# Mutating a nanobody against an ABM domain protein

The starting design was a nanobody modelled against an ABM domain-containing protein from the Terrabacteria group.

Starting nanobody: QVQLVESGGGVVQTGDSLMLSCTVSGHISKHAVMGWFRQTPRKQREFVAAIMRRIGWPIYGNSVKGRFTVSRDNAKNMVYLRMNSLKPEDTAVYFCAVKEEGVGTIVSSAEYYYWGQGTQVTVSS

Target: MPFMIRFDQGTVTVEQYHAINQGLEDAGQGNPVGREYHVGYIEDDGRLSVVDIWDSMENFETFGETLLPVLEAVGADAGEPRILPVDNIILGQ

Folding the sequences together gives this model.
């Protein structure tokens, strides 16, 4: 069963978001196994939030082993993830 | 056959810090979420904090964010709650609980199957 992870409780800037993405790429996790979608979006106050769709907790937790040190190295606070079961996904064209 | 035992509760003053511990006996999944809830006589059980067992990712309730820190020691099968800047409103019985995995509702007490007996924390003004 897929699940959605929202990172919308943090204080990540757009600049930090790009640094995080670079750190993940440097660690070989720029396109991690099991992440079906990644959306970085900008809140009204300029903060960067993320919505991910993951195929399993195992794959997300494996990615988290890389993500947490990358966040620390950048000095970014992604906040607590919200983890929600996915009922349906409808793909666009 | 999973048992949870909290310790470290007591009476403290406003502004003090306190650390609660929870010992987990028995087998729990590496994907488990280990949580802290609290209850007062007149309110429903409130989510305080949780930590994903495998990777140590913390989750906090809004009322404690910035003041409390949850952590765990997987080698000792323990979960901790460090409570800083305590207020009279933090007075409650604190429960340790375990949920089999993180998918679902981490903040809902209904999702947690294993519970400790609770430990009283009292914050004097």
């Amino acid at each position: 069963m897929p699940f959605m992870i929202r990172f919308d409780q943090g204080t990540v800037t757009v600049e930090q978001y790009h640094a995080i993405n670079q750190g993940l790429e440097d660690a070989g996790q720029g396109n991690p196994v099991g992440r079906e979608y990644h959306v970085g979006y900008i809140e009204d106050d300029g903060r960067l939030s993320v919505v991910d769709i993951w195929d399993s907790m195992e794959n997300f937790e494996t990615f988290g082993e890389t993500l947490l040190p990358v966040l620390e190295a950048v000095g970014a606070d992604a906040g607590e993830p919200r983890i929600l079961p996915v009922d349906n996904i409808i793909l666009g064209q | 056959q999973v048992q949870l035992v909290e310790s470290g509760g007591g009476v403290v003053q406003t502004g003090d810090s306190l650390m609660l511990s929870c010992t987990v006996s028995g087998h729990i999944s590496k994907h488990a979420v280990m949580g802290w809830f609290r209850q007062t006589p007149r309110k429903q059980r409130e989510f305080v904090a949780a930590i994903m067992r495998r990777i140590g990712w913390p989750i906090y309730g809004n009322s404690v964010k910035g003041r409390f820190t949850v952590s765990r020691d997987n080698a000792k099968n323990m979960v901790y709650l460090r409570m800083n800047s305590l207020k009279p409103e933090d007075t409650a019985v604190y429960f340790c609980a375990v949920k089999e995995e993180g998918v679902g509702t981490i903040v809902s007490s209904a999702e947690y199957y294993y519970w400790g007996q609770g430990t009283q924390v009292t914050v004097s003004s």

All structures and effects here are computed predictions, and real binding may differ. Residues are numbered sequentially along each chain, not by an antibody scheme.

The nanobody's Lys30 and His31 in CDR1, with Arg54 and Ile55 in CDR2, faced an acidic target helix bearing Glu58, Glu61 and Glu65. Also in CDR2, Trp57 lay against a hydrophobic patch and Ile59 against the target's loop residue Glu80. In CDR3, Val103 reached a target strand.

## Step 1: Val103→Ala

Predicted affinity fell with Val103→Ala in CDR3, so the starting design remained the baseline. Valine had rested on the target's Ile83 and Pro85, whereas the variant could not be placed confidently. Alanine may be too short to cover that nonpolar surface.

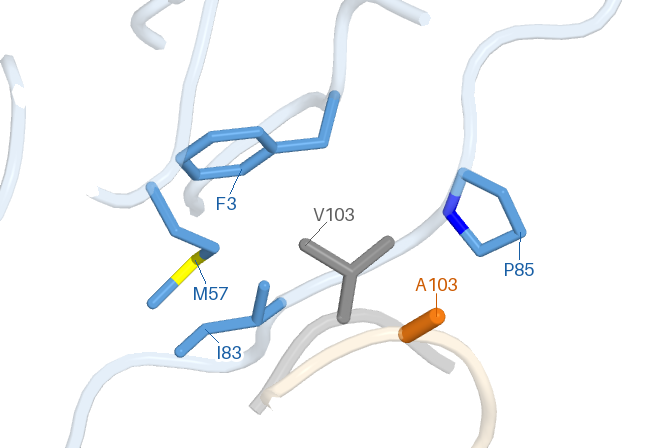
Val103→Ala overlaid on the earlier pose, with the old side chain gray, the new one orange, and target Phe3, Met57, Ile83 and Pro85 blue. In every panel, a dashed line is a polar contact in that particular model; the description keeps to bonds found in a majority of the models.

## Step 2: Arg54→Leu/Trp57→Thr/Glu101→Asp

Arg54→Leu/Trp57→Thr/Glu101→Asp was predicted to bind worse and was dropped. Arg54 had formed salt bridges with the helix glutamates, and Trp57 had filled the hydrophobic patch, while Glu101 in CDR3 had no steady partner. The CDR2 losses are plausible causes, but no reliable pose emerged.

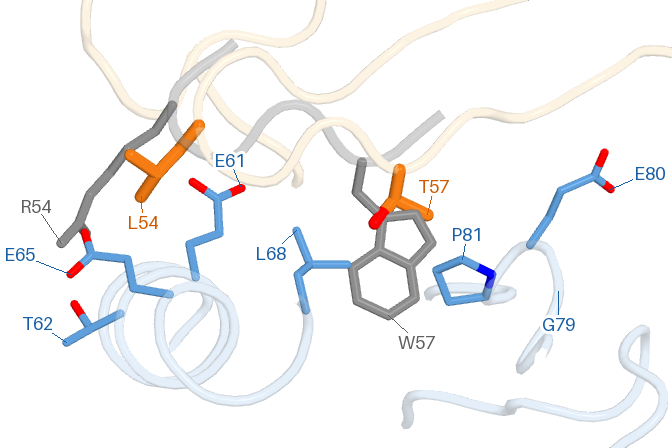
Trp57→Thr and Arg54→Leu near target Glu61, Glu65, Leu68 and Pro81.

## Step 3: Trp57→His

Trp57→His alone was expected to give a weaker binder and was not kept. Tryptophan had touched the target's Phe7, Leu67, Leu68, Leu71 and Pro81. The variant's placement was uncertain, but a smaller, more polar ring probably suits this patch poorly.

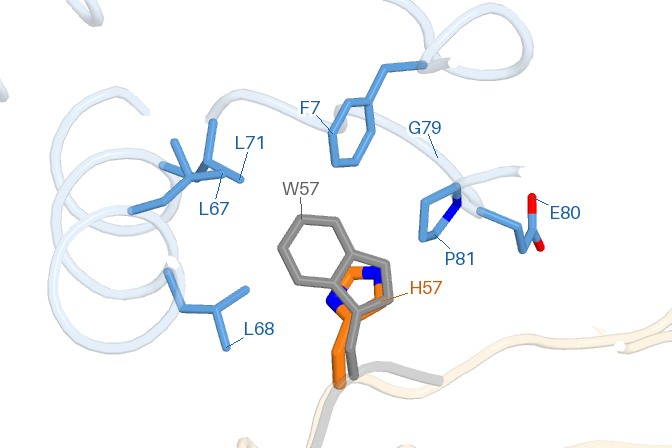
Trp57→His beside target Phe7, Leu67, Leu68, Leu71 and Pro81.

## Step 4: Ile106→Trp

With Ile106→Trp in CDR3, predicted affinity rose sharply, making this the baseline. Isoleucine had made no lasting contact. Tryptophan lay against the target's Glu80 and Pro81, and its backbone hydrogen-bonded to Glu80. Elsewhere, nanobody Trp57 gained a hydrogen bond to the target's Gly79 backbone, and His31 and Ile55 added helix contacts. The broad ring may have settled the whole interface.

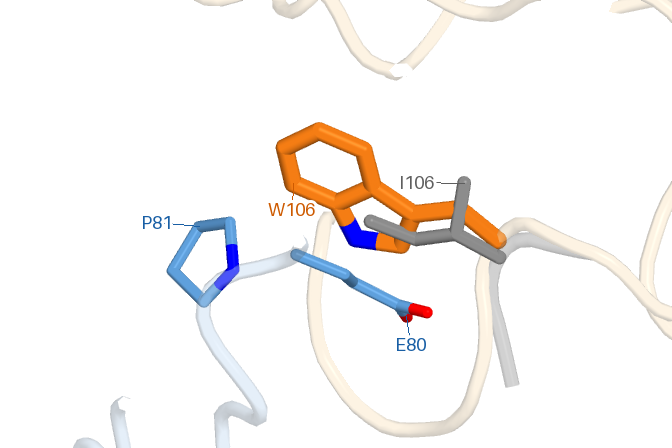
Ile106→Trp with target Glu80 and Pro81, the old nanobody overlaid on the new pose.

## Step 5: Arg54→Lys/Gly102→Asp/Gly104→Leu

Arg54→Lys/Gly102→Asp/Gly104→Leu was predicted to bind far more weakly and was discarded. In the baseline, Arg54 engaged the acidic helix, Gly102 grazed the target's Ile83, and Gly104 hydrogen-bonded to Ile83, backbone to backbone. Aspartate may be unwelcome beside that hydrophobic residue, but the variant lacked a trustworthy pose and the effects could not be separated.

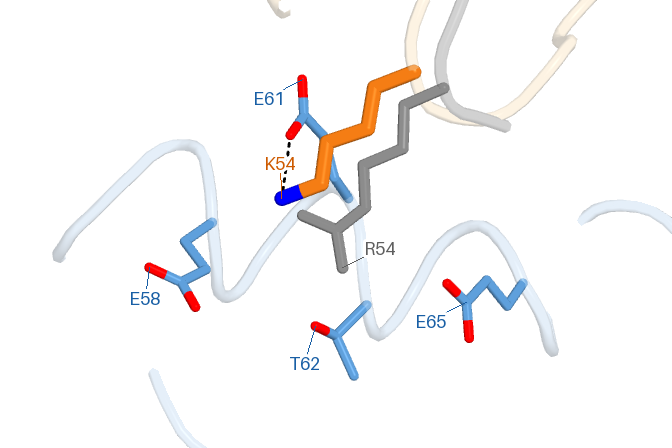
Arg54→Lys facing target Glu58, Glu61, Thr62 and Glu65.

## Step 6: Ile59→Gln/Thr105→Arg/Trp106→Lys

After Ile59→Gln/Thr105→Arg/Trp106→Lys, predicted affinity fell steeply, and the baseline stood. Ile59 and Trp106 had leaned on the target's Glu80, while Thr105 brushed Glu80 and Arg82. No dependable pose was found. This loop may favor nonpolar packing over added positive charge, despite its glutamate.

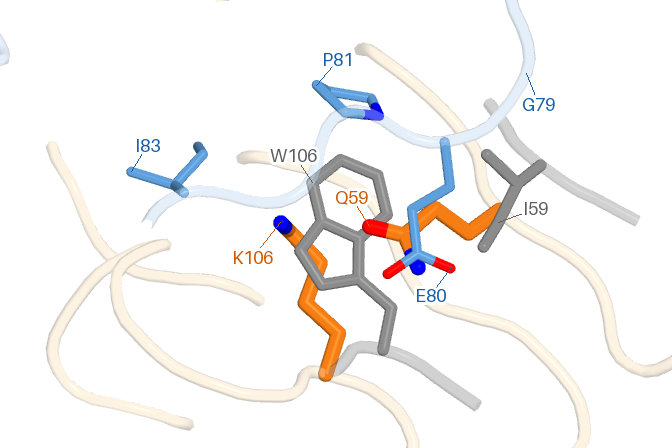
Trp106→Lys and Ile59→Gln around target Gly79, Glu80, Pro81 and Ile83.

## Step 7: Ile55→Phe/Gly102→Leu/Thr105→Val

The Ile55→Phe/Gly102→Leu/Thr105→Val variant was expected to be a weaker binder and was set aside. Phe55 kept isoleucine's contacts with the target's Glu61 and Gly64 and added Glu65. Leu102 reached target Met57, Glu61 and Ile83, while Val105 stayed peripheral. These added contacts do not explain the decline.

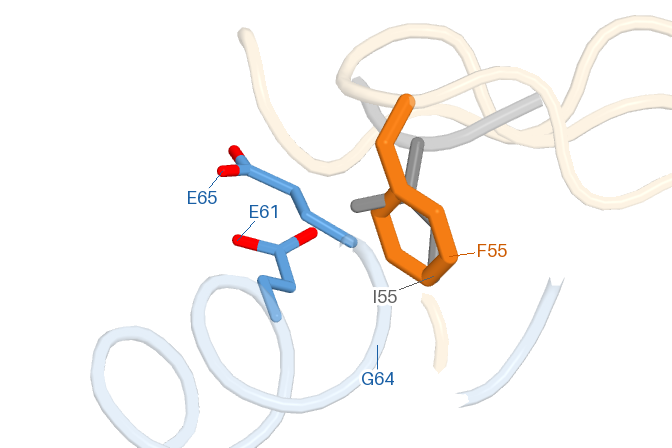
Ile55→Phe against target Glu61, Gly64 and Glu65.

## Step 8: Gly102→Pro/Val103→Thr/Gly104→Tyr

Gly102→Pro/Val103→Thr/Gly104→Tyr in CDR3 was predicted to bind more tightly and became the baseline. Pro102 met the target's Met57 and Ile83. Thr103 touched Ile83 as well as target Phe3, valine's partner in the preceding baseline. Tyr104 kept the backbone bond to Ile83 and covered the target's Leu84 and Pro85. Replacing glycines may also have stiffened the loop, though no single mutation can be credited.

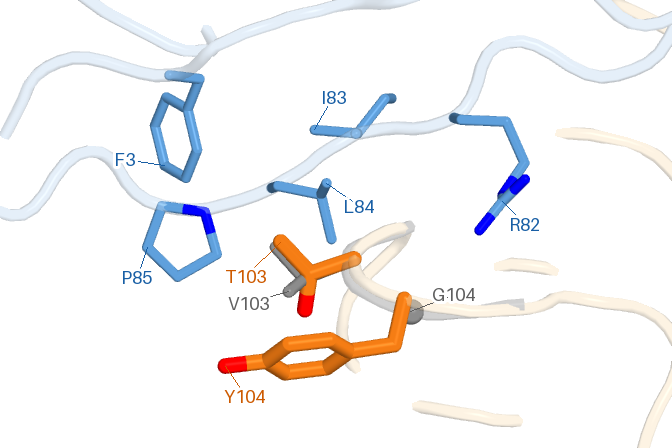
Gly104→Tyr and Val103→Thr alongside target Phe3, Ile83, Leu84 and Pro85.

## Step 9: Arg54→Gly/Pro58→Tyr/Ile59→Met

Arg54→Gly/Pro58→Tyr/Ile59→Met in CDR2 was predicted to bind much worse and was rejected. Glycine lost arginine's salt bridges and its hydrogen bond to target Thr62. Position 58 still lacked a steady partner, and Met59 still touched target Glu80. Nanobody His31, Trp57 and Trp106 also lost contacts. Removing positive charge from beside the acidic helix probably contributed.

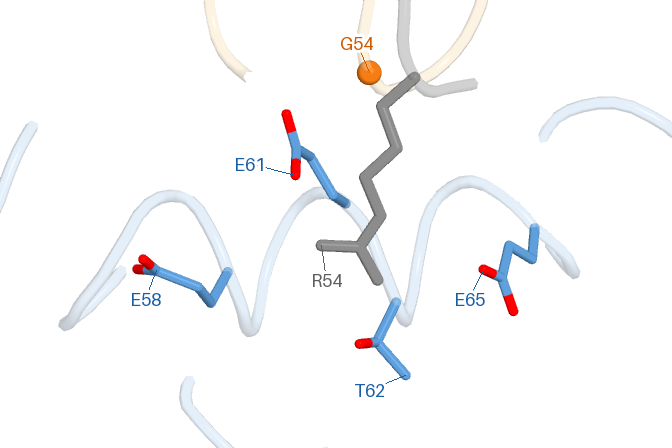
Arg54→Gly opposite target Glu58, Glu61, Thr62 and Glu65.

## Step 10: Ile59→Met

On its own, Ile59→Met lowered predicted affinity, so isoleucine stayed. Both residues touched target Glu80, but with methionine, nanobody Trp57 lost its hold on target Ala78 and Gly79, and Trp106 lost its hydrogen bond to Glu80. Branched isoleucine may support these tryptophans better than flexible methionine does.

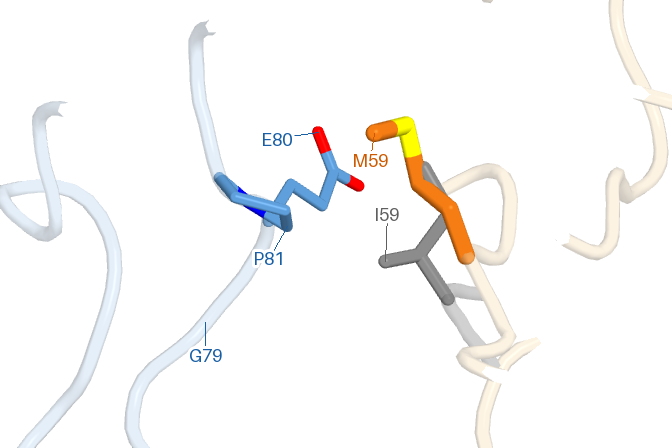
Ile59→Met next to target Gly79, Glu80 and Pro81.

## Step 11: Ile55→Pro

Ile55→Pro in CDR2 was expected to give a stronger binder and was carried forward. Isoleucine had touched the target's Glu61 and Gly64; proline sat farther along the helix, on Gly64, Glu65 and Leu68. Its compact, rigid ring may fit well enough there to outweigh the lost salt bridge between nanobody Arg54 and target Glu58.

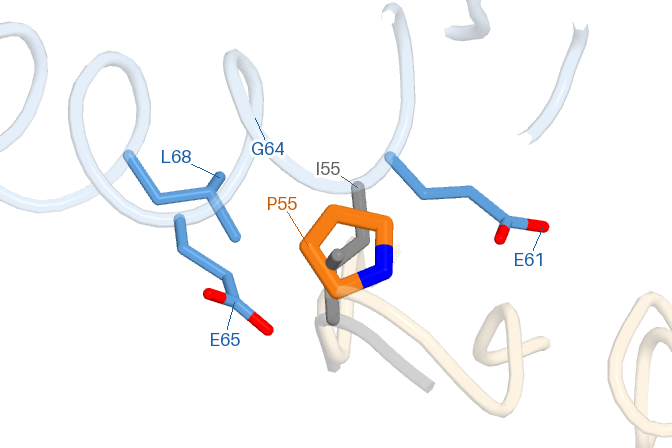
Ile55→Pro with target Glu61, Gly64, Glu65 and Leu68.

## Step 12: Thr105→Ser

Thr105→Ser left predicted affinity about the same and was not adopted. Either residue only grazed the target's Glu80, suggesting that threonine's methyl group contributed little at this CDR3 position.

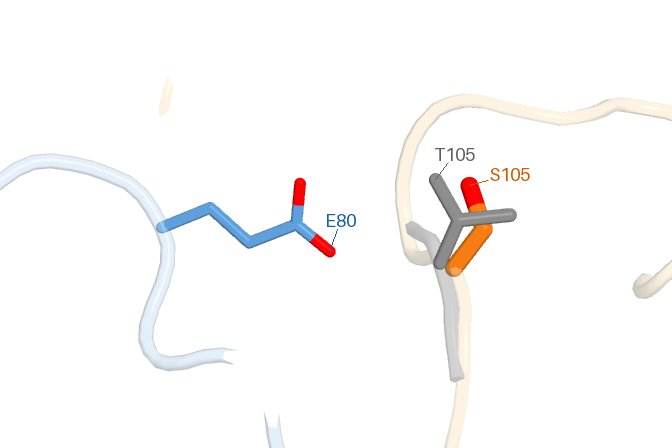
Thr105→Ser near target Glu80.

## Step 13: Pro55→Ile/Thr105→Ile/Trp106→Ile

Predicted affinity fell greatly with Pro55→Ile/Thr105→Ile/Trp106→Ile, and the baseline held. Ile55 returned to the target's Glu61 and Gly64, Ile105 had no stable contact, and Ile106 only skimmed target Glu80 and Pro81. Nanobody Arg54 regained its bridge to Glu58, but Trp57 lost target Ala78 and Gly79. Undoing two earlier gains probably explains the fall.

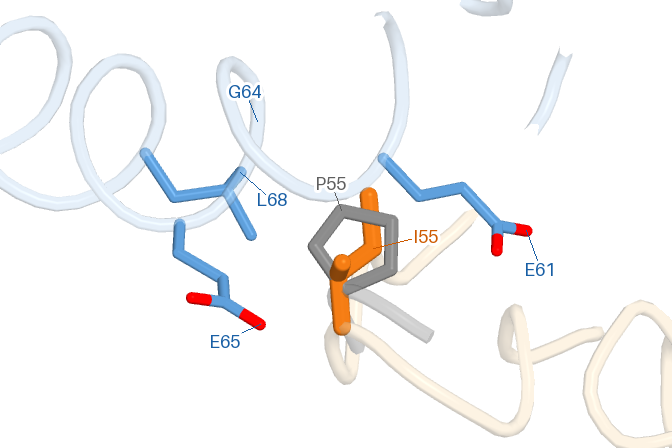
Pro55→Ile beside target Glu61, Gly64, Glu65 and Leu68.

## Step 14: Arg54→Lys

Arg54→Lys alone was predicted to bind about as well as the baseline, which kept arginine. Lysine lay against the target's Glu61 and Glu65 without arginine's salt bridges or its hydrogen bond to Thr62. A long, positive side chain may suffice. This points toward the CDR3 mutations as the trouble in step 5, although that baseline differed.

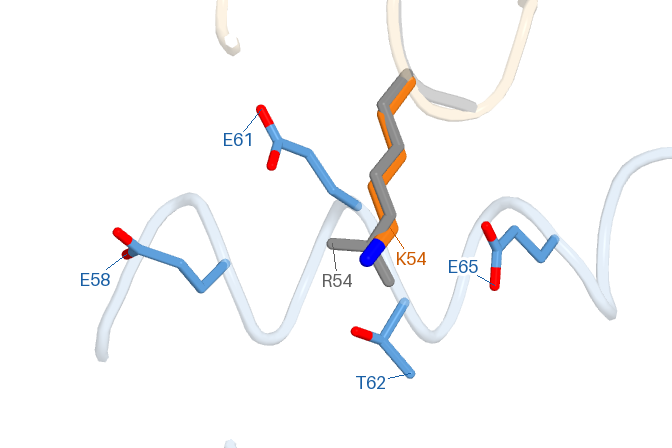
Arg54→Lys with target Glu58, Glu61, Thr62 and Glu65.

## Step 15: Gly56→Trp

With Gly56→Trp in CDR2, the nanobody was expected to be a far weaker binder, so glycine remained. Both residues scarcely reached target Leu68, and nanobody Trp57 lost contact with target Ala78. That hardly explains so large a fall; the loop may need glycine's backbone freedom.

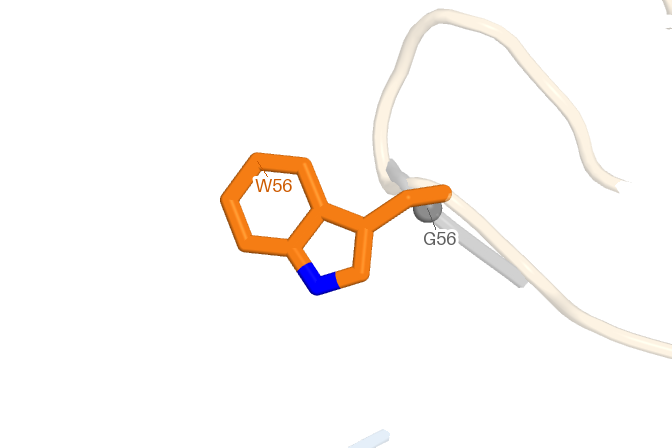
Gly56→Trp, with no target residue near enough to draw.

## Step 16: Pro102→Leu

Pro102→Leu in CDR3 was predicted to bind more weakly and was not retained. Leucine kept proline's contacts with target Met57 and Ile83 and added Glu61. Nanobody Met52 lost its contact with Glu61, while Arg54 gained packing against Glu65. Leucine may have crowded Met52 or loosened the loop.

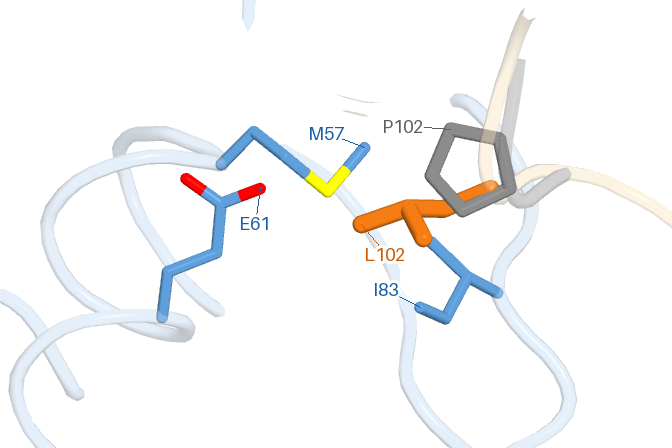
Pro102→Leu among target Met57, Glu61 and Ile83.

## The final design

The best design, reached in step 11, carried Ile55→Pro/Gly102→Pro/Val103→Thr/Gly104→Tyr/Ile106→Trp. It was predicted to bind far better than the start, with a confidently modelled interface.

Final nanobody: QVQLVESGGGVVQTGDSLMLSCTVSGHISKHAVMGWFRQTPRKQREFVAAIMRRPGWPIYGNSVKGRFTVSRDNAKNMVYLRMNSLKPEDTAVYFCAVKEEPTYTWVSSAEYYYWGQGTQVTVSS

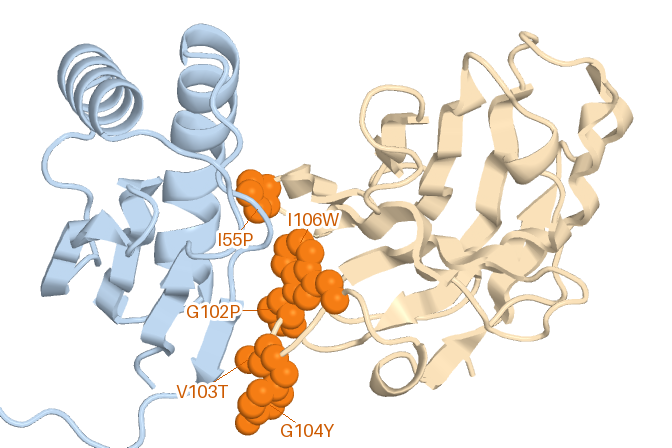
The final complex, with the target pale blue, the nanobody pale orange and the mutated side chains as orange spheres.

## What this target wants

The predictions favored large aromatic side chains at nanobody positions 57 and 106, on the target's hydrophobic patch and its Glu80–Pro81 loop, with branched Ile59 alongside. Facing the acidic helix, they favored arginine or lysine at 54, proline at 55 and glycine at 56. Nanobody Lys30, His31 and Met52 also met this helix, and framework Lys65 paired with target Asp77, but these went untested.

Along the target strand, Pro102, Thr103 and Tyr104 were favored as a set that preserved the backbone bond to Ile83. Position 105 tolerated serine.

The predictions argued against shrinking positions 57 or 103, and against tryptophan at 56, methionine at 59 or leucine at 102. Extra contacts alone did not ensure higher predicted affinity.